Interviewer: The target is a bacterial DUF6883 domain-containing protein.

Target sequence: MKLPGRDRAFVPERKLTAYLLSLSHPVGRAKARFFHRFGFDASNTDLLRDELLALALARHADVARTEHTAYGTKYVVDGSLSTPSGDEVVVRTVWMIEKSEPDARRFVTAYPA

Starting nanobody, numbered sequentially along the chain: QVQLVETGGGLVQAGGSLRLSCATSGFTYRIPLMGWYRQAPGKERELVASITRLGLTDYADSVKGRFTISRDNAKNTISLEMNSLKPDDTAVYYCNIVEVGRPPHQNWGQGTQVTVSS

Co-folded model of the target and the binder:
């Protein structure tokens, strides 16, 4: 099973700059250290965004878990990213279809799988 | 003004090979995620291969193992090497930016016809 409506996936810029790549974020800094180790940082956020969007579209990336909540449905999708260091890494990504925005597939987070 | 020029199509027998090329120009920024699409008569345009700026590739199941996408960022070109061609691969092939989360821009080139005879 693939992410439903994956062609409508998007990654809010603030999610990358203020959370996923922020070494000072109290919750996200461990994830930020992971991505920084492989060459992603605030100077190249567009590279990480592109890799995450490509992962959402990837034919080899299946939905590993679906979680229904009061606010909508979360989809866990595992897949590969290429990185600026030249390594390929496997990550777990989380996408959300909110009841209030049923046309969107919003990126929530990513971390090592 | 963005321009996408597809070349390399033609008529080949089943089992044959073709190499498509896409010249890109007019972008005001680095080209992020690029893809090859195809459209057979009476069908919707479909993405068959994609490649990121960092070189991560993905393929439709119908072409996996037979097609290879590549890019040369210095020359602003995207290529599709097609091997073991089948009649079902007959279509007009287009390259474009792969836009996720928005409707595709209407910035298509004329495409290049690939016809695979049985």
């Amino acid at each position: 099973m693939k992410l439903p409506g994956r062609d409508r996936a998007f990654v809010p810029e603030r999610k990358l700059t203020a959370y996923l790549l922020s070494l000072s974020h109290p919750v996200g800094r461990a994830k930020a250290r992971f991505f920084h180790r492989f060459g992603f940082d605030a100077s190249n956020t567009d590279l990480l965004r592109d890799e995450l969007l490509a992962l959402a579209l990837a034919r080899h990336a299946d939905v590993a878990r679906t979680e229904h909540t009061a606010y909508g449905t979360k989809y866990v999708v595992d897949g590969s990213l290429s990185t600026p260091s030249g390594d390929e890494v496997v990550v777990r990504t989380v996408w959300m279809i909110e009841k209030s925005e049923p046309d969107a597939r919003r990126f929530v987070t990513a971390y090592p799988a | 003004q963005v321009q996408l020029v597809e070349t390399g199509g033609g008529l080949v027998q089943a089992g044959g090979s073709l190499r498509l090329s896409c010249a890109t120009s007019g972008f005001t920024y680095r080209i992020p995620l690029m893809g090859w699409y195809r459209q057979a008569p009476g069908k919707e345009r479909e993405l068959v291969a994609s490649i990121t700026r960092l070189g991560l590739t993905d393929y439709a199941d119908s072409v996996k193992g037979r097609f290879t996408i590549s890019r040369d960022n210095a020359k602003n070109t995207i290529s599709l090497e097609m091997n073991s061609l089948k009649p079902d691969d007959t279509a007009v092939y287009y390259c474009n930016i792969v836009e996720v989360g928005r409707p595709p821009h209407q910035n298509w080139g004329q495409g290049t016809q690939v016809t695979v005879s049985s």

Every structure and outcome here comes from prediction rather than measurement.

The first mutant combines D58A, Y59F and V100I. How does it fare?

Designer: It is computed to be unfavorable, and no reliable pose emerges. In the parent sequence, D58 in CDR2 hydrogen-bonds to the target's H60 and R59 backbone, which an alanine side chain cannot do. Binder Y59 only grazes the target, while V100 in CDR3 rests against target L53 and L57. Losing the aspartate's bonds may matter, but the edits aren't separated.

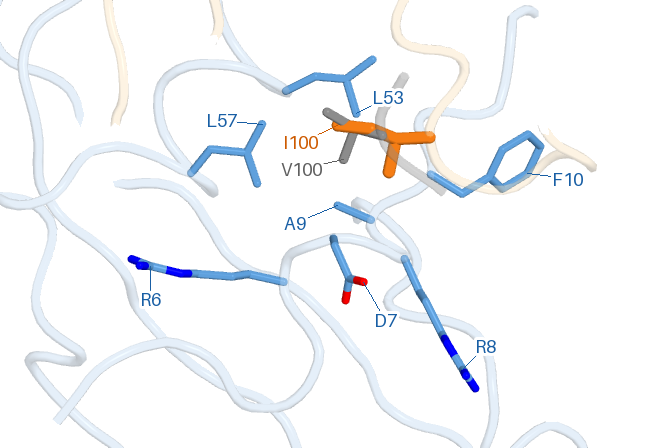
V100I near target L53 and L57, with the old side chain gray, the new one orange and target residues blue. The close-ups each come from a single predicted structure, whose polar contacts are dashed; the text goes by what most predictions agree on, which may be fewer bonds.

Interviewer: What about Y29F with T52S?

Designer: That pair is computed to be favorable and becomes the parent sequence. Position 29 in CDR1 has no stable contact either way. In CDR2, S52 keeps threonine's hydrogen bond to target E51 without the packing. Binder R53 gains a backbone hydrogen bond to E51, while D58 loses its bond to H60. Dropping the methyl may let the loop settle closer, though either edit could be responsible.

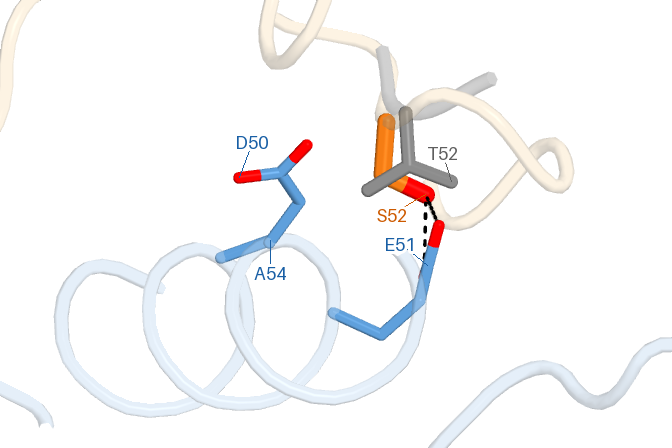
T52S beside target D50, E51 and A54.

Interviewer: And R30W, P32A and Y59R together?

Designer: They are computed to be strongly unfavorable, leaving the pose uncertain. In the parent's CDR1, R30 forms a salt bridge with target D46, and P32 lies against D50. Tryptophan removes the charge, alanine offers less surface, and the new arginine at 59 could be repelled by the target's own R59. Any of these might contribute.

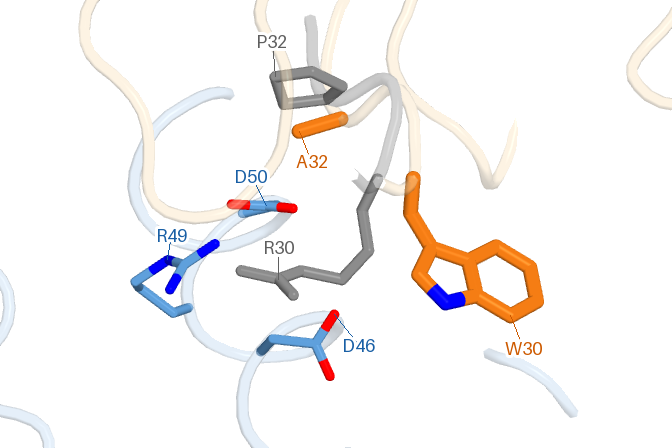
R30W and P32A, laid onto the parent's pose, near target D46, R49 and D50.

Interviewer: What happens with G55R, D58L and V100R?

Designer: This mutant is also computed to be strongly unfavorable, with no dependable pose. Binder G55 just brushes target S82, D58 forms a salt bridge with target R59, and V100 sits against A9, L53 and L57. The edits remove a charge pair and bring in two bulky cations, one at a hydrophobic patch, so there are several plausible causes.

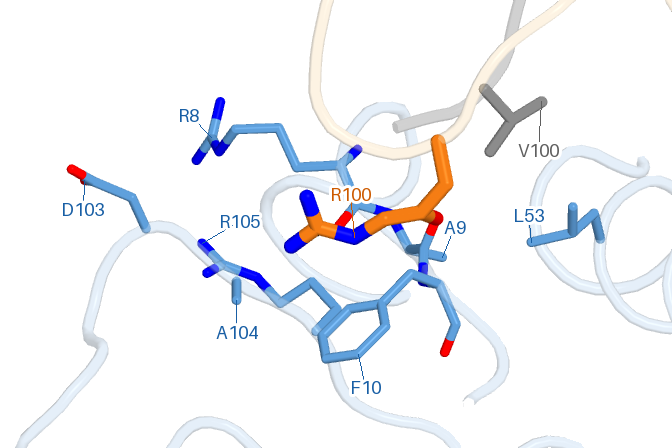
V100R with target A9, F10 and L53.

Interviewer: How about R30G, V100P and G101W?

Designer: The combination is computed to be very unfavorable, and the model cannot place it with confidence. Glycine gives up R30's salt bridge to target D46. The parent's G101 makes a backbone hydrogen bond with target D7, and putting proline and tryptophan in this stretch could distort CDR3.

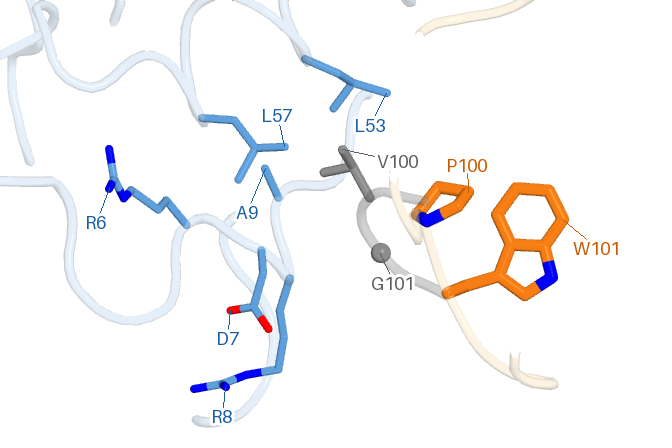
V100P and G101W, laid onto the parent's pose, near target D7, L53 and L57.

Interviewer: What does V100L do alone?

Designer: It is computed to be unfavorable, with no trustworthy pose. Leucine is hydrophobic like valine but reaches farther, so I infer that it fits poorly against target A9, L53 and L57 in this parent's arrangement.

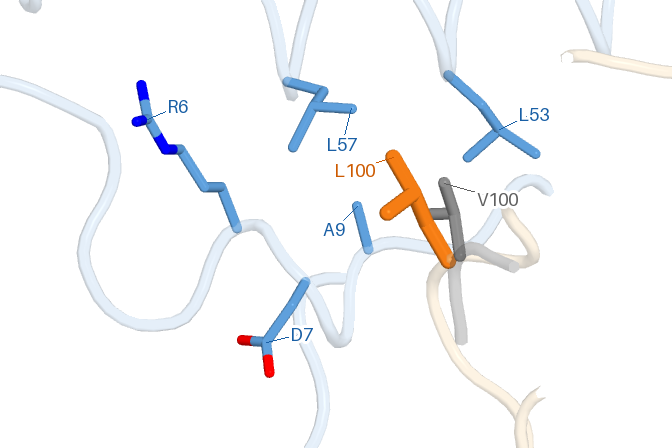
V100L near target A9, L53 and L57.

Interviewer: And P32I?

Designer: P32I is computed to be strongly favorable, and it is carried forward. Proline touches only target D50, whereas isoleucine also reaches L53 on the same helix. Its neighbors adjust: binder R30 switches its salt bridge from D46 to D50, and L33 moves from target A54 to L57. Binder L56 gains contact with E88, while D58 leaves A58. Better coverage of the helix's hydrophobic face probably explains the gain.

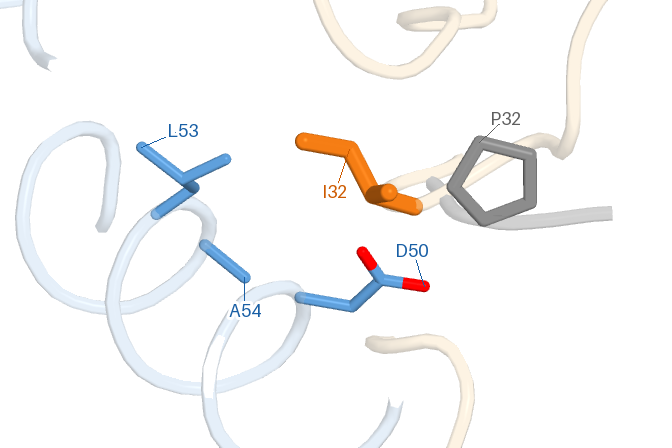
P32I beside target D50, L53 and A54.

Interviewer: From there, what about I32L with L33R?

Designer: The pair is computed to be strongly unfavorable, and no clear pose remains. Binder I32 and L33 cover target L53 and L57 respectively. Leucine changes the branching at the first contact, and arginine puts a charge at the second. The charge seems the harsher change, but that is an inference.

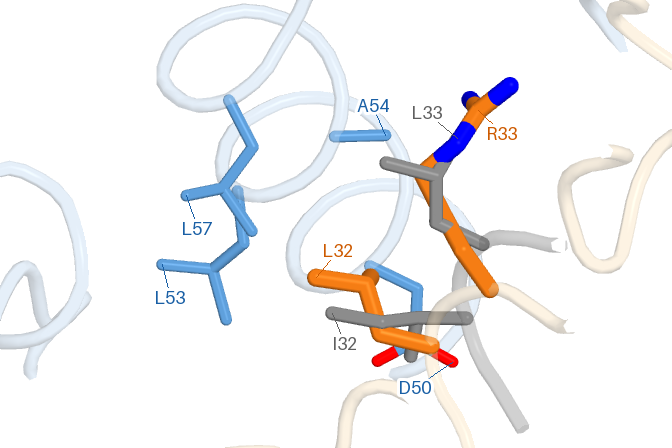
I32L and L33R near target D50, L53, A54 and L57.

Interviewer: How does V100L fare in this parent sequence?

Designer: Here it is computed to be neutral, and it isn't kept. V100 now only skims target D50 and L53, and leucine leans on R49 instead. Binder R30 regains its salt bridge with D46, but binder R53 comes close to the like-charged R49. Position 100 seems more tolerant once it is less involved in the hydrophobic patch.

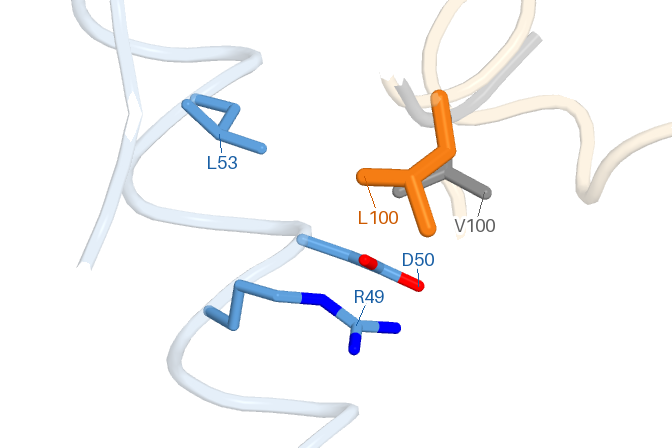
V100L near target R49, D50 and L53.

Interviewer: What about P103K in CDR3?

Designer: Its effect is computed to be negligible, so the parent stays. Lysine, like proline, hardly reaches target D7 and forms no salt bridge with it. Elsewhere, binder D58 gains one with target R59, without apparent benefit.

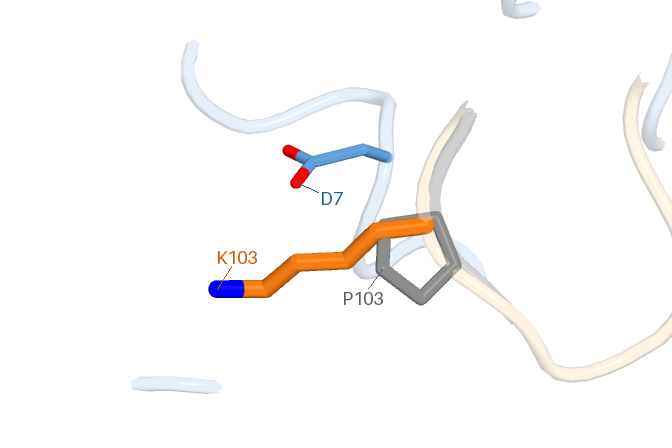
P103K near target D7.

Interviewer: Suppose the edits are S52T, L56K and P104I?

Designer: Together they are computed to be highly unfavorable, with an unresolved pose. In the parent, S52 hydrogen-bonds to target E51, and L56 lies across S80 and E88 while its backbone bonds to S82. P104 has only a faint contact with D7. The returning methyl or the loss of leucine's packing could disturb CDR2, but I can't assign the blame.

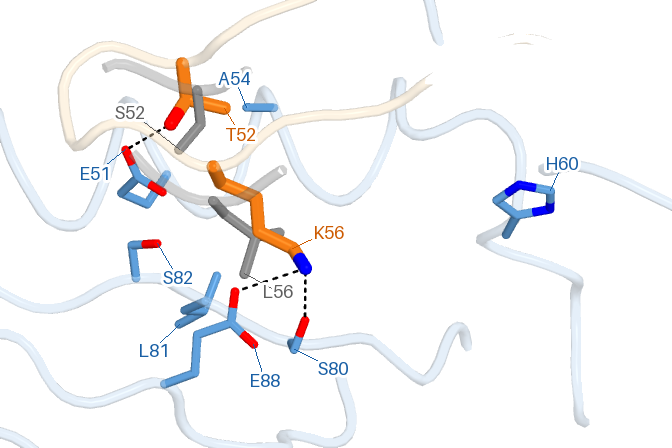
L56K and S52T near target E51, S80, S82 and E88.

Interviewer: And two tyrosines, R53Y and D58Y?

Designer: That is computed to be strongly unfavorable. Binder Y53 keeps arginine's contact with target L47 and its backbone bond to E51, but loses the salt bridges to D46 and D50. Y58 still touches target R59, yet loses the hydrogen bonds to R59 and H60. New contacts from binder R30 to D46 and V100 to R49 apparently cannot make up for those polar interactions.

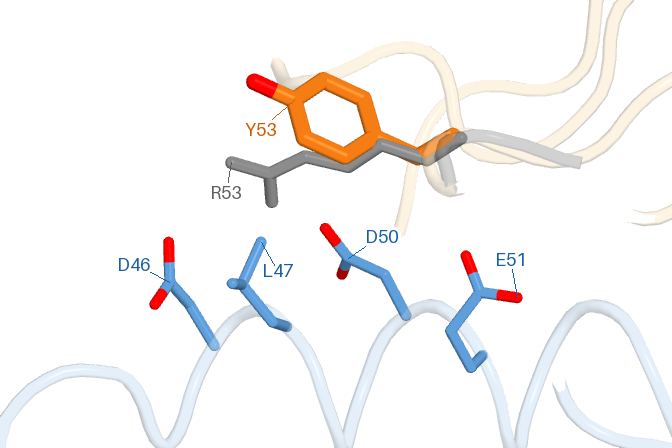
R53Y with target D46, L47, D50 and E51.

Interviewer: What does S52D do?

Designer: By itself, it is computed to be strongly unfavorable, and the pose becomes unreliable. Serine's hydroxyl can donate a hydrogen bond to target E51. Aspartate would instead set one negative charge beside another, a likely reason for the loss.

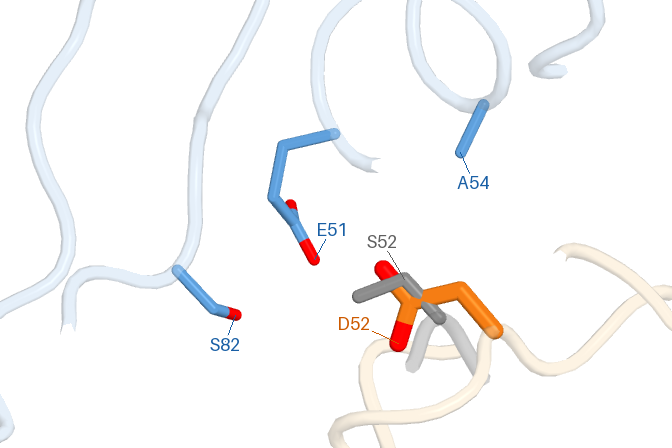
S52D near target E51, A54 and S82.

Interviewer: And L54I?

Designer: It too is computed to be strongly unfavorable, yielding no convincing pose. Binder L54 nestles among target F40, L47, E51, S82, T83 and P84, and its backbone bonds to E51. Isoleucine has the same size but branches nearer the backbone, which suggests this pocket depends on shape as well as hydrophobicity.

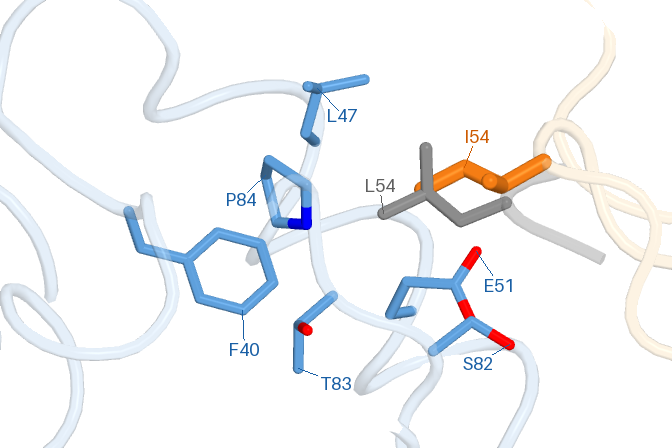
L54I among target F40, L47, E51, S82, T83 and P84.

Interviewer: What about S52T with V100L?

Designer: This mutant is computed to be very unfavorable. Binder T52 keeps the bond to target E51 and adds contact with A54, while L100 again meets R49. Despite some other gains, binder L54 loses P84, D58 loses its bond to the H60 backbone, and framework D61 loses its salt bridge with target R59. Since V100L alone is neutral in this parent, threonine is the likelier cause, perhaps because its methyl nudges CDR2 out of place.

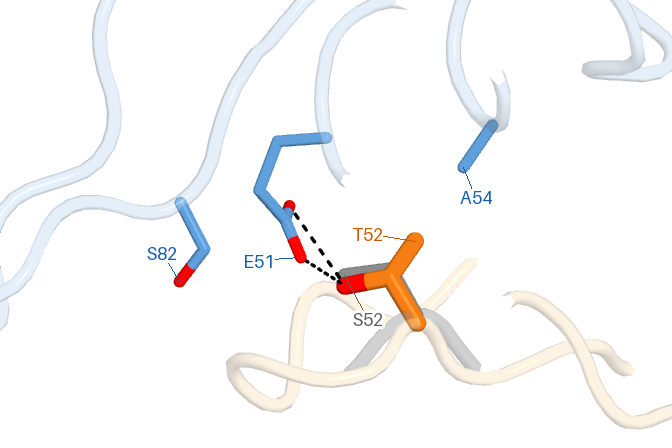
S52T beside target E51, A54 and S82.

Interviewer: How do G101R, P104L and Q106H fare?

Designer: These CDR3 edits are computed to be favorable, and all enter the parent sequence. Where P104 only grazes target D7, leucine makes a backbone hydrogen bond to it and packs against D7, L53 and L57. H106 also hydrogen-bonds to D7, where glutamine has no lasting contact. Position 101 has no stable partner before or after. Binder R102 and P103 now reach target F10 and R8, and framework L47 meets R59. The loop appears better seated, though no single edit can claim the credit.

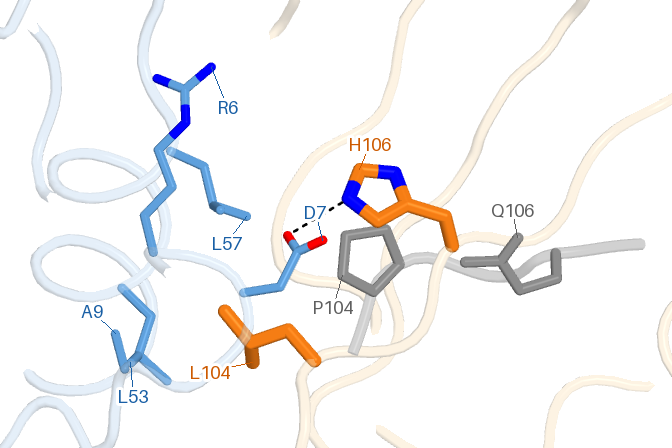
P104L and Q106H, with the old binder laid onto the new pose, near target D7, L53 and L57.

Interviewer: And D58E?

Designer: It is computed to be about neutral and is not adopted. Glutamate preserves the hydrogen bonds to target R59 and H60 and adds contact with A58, while binder Y59 loses its backbone bond to R59. Either length of acidic side chain seems to serve.

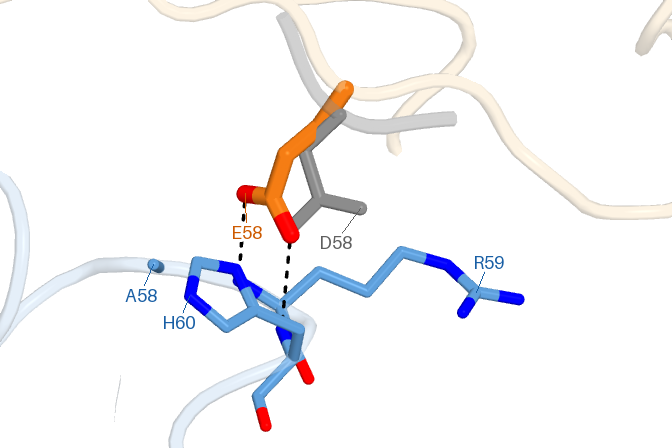
D58E with target A58, R59 and H60.

Interviewer: What about V100L with H106G?

Designer: The result is computed to be strongly unfavorable, without a reliable pose. Glycine removes H106's hydrogen bond to target D7. V100 only skims D50 and L53, but a leucine there might crowd the reseated loop. Its earlier neutrality belongs to a different parent, so either edit could be at fault.

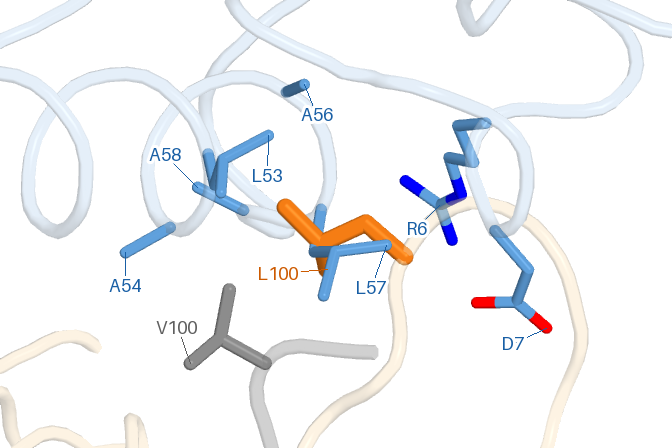
V100L, laid onto the parent's pose, near target L53, A54 and L57.

Interviewer: Which design comes out best overall?

Designer: The one carrying Y29F, P32I, T52S, G101R, P104L and Q106H. It is computed to be far more favorable than the start, with a confidently predicted interface.

Its sequence: QVQLVETGGGLVQAGGSLRLSCATSGFTFRIILMGWYRQAPGKERELVASISRLGLTDYADSVKGRFTISRDNAKNTISLEMNSLKPDDTAVYYCNIVEVRRPLHHNWGQGTQVTVSS

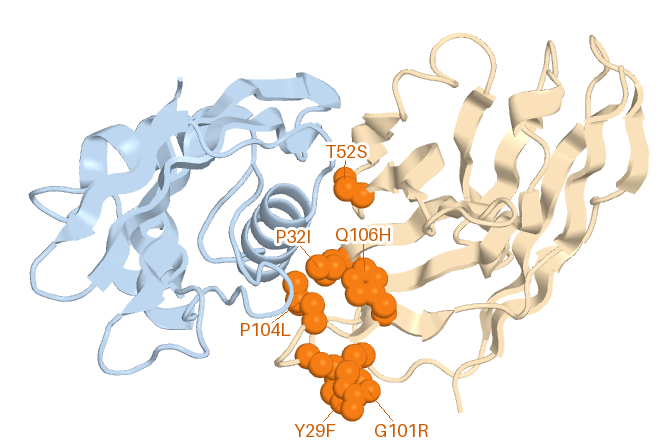
The final complex, with the target pale blue, the binder pale orange and side chains that differ from the start as orange spheres.

Interviewer: So what does this target want from a binder?

Designer: The predictions favor hydrophobic cover for target L53 and L57, supplied by binder I32, L33 and L104, and a leucine at 54 for the pocket by target F40 and P84. Around these, they favor matched polar partners: arginines at 30 and 53 for the acidic D46 and D50, a small serine at 52 for E51, and an acid at 58 for target R59 and H60. The best design also holds target D7 through the L104 backbone and H106.

They disfavor aspartate and probably threonine at 52, and isoleucine at 54. With less certainty, since the edits come in groups, they argue against charges facing the hydrophobic patch and against removing the charges at 53 and 58. No replacement for V100 appears in an improved mutant, and its tolerance for leucine depends on the surrounding sequence.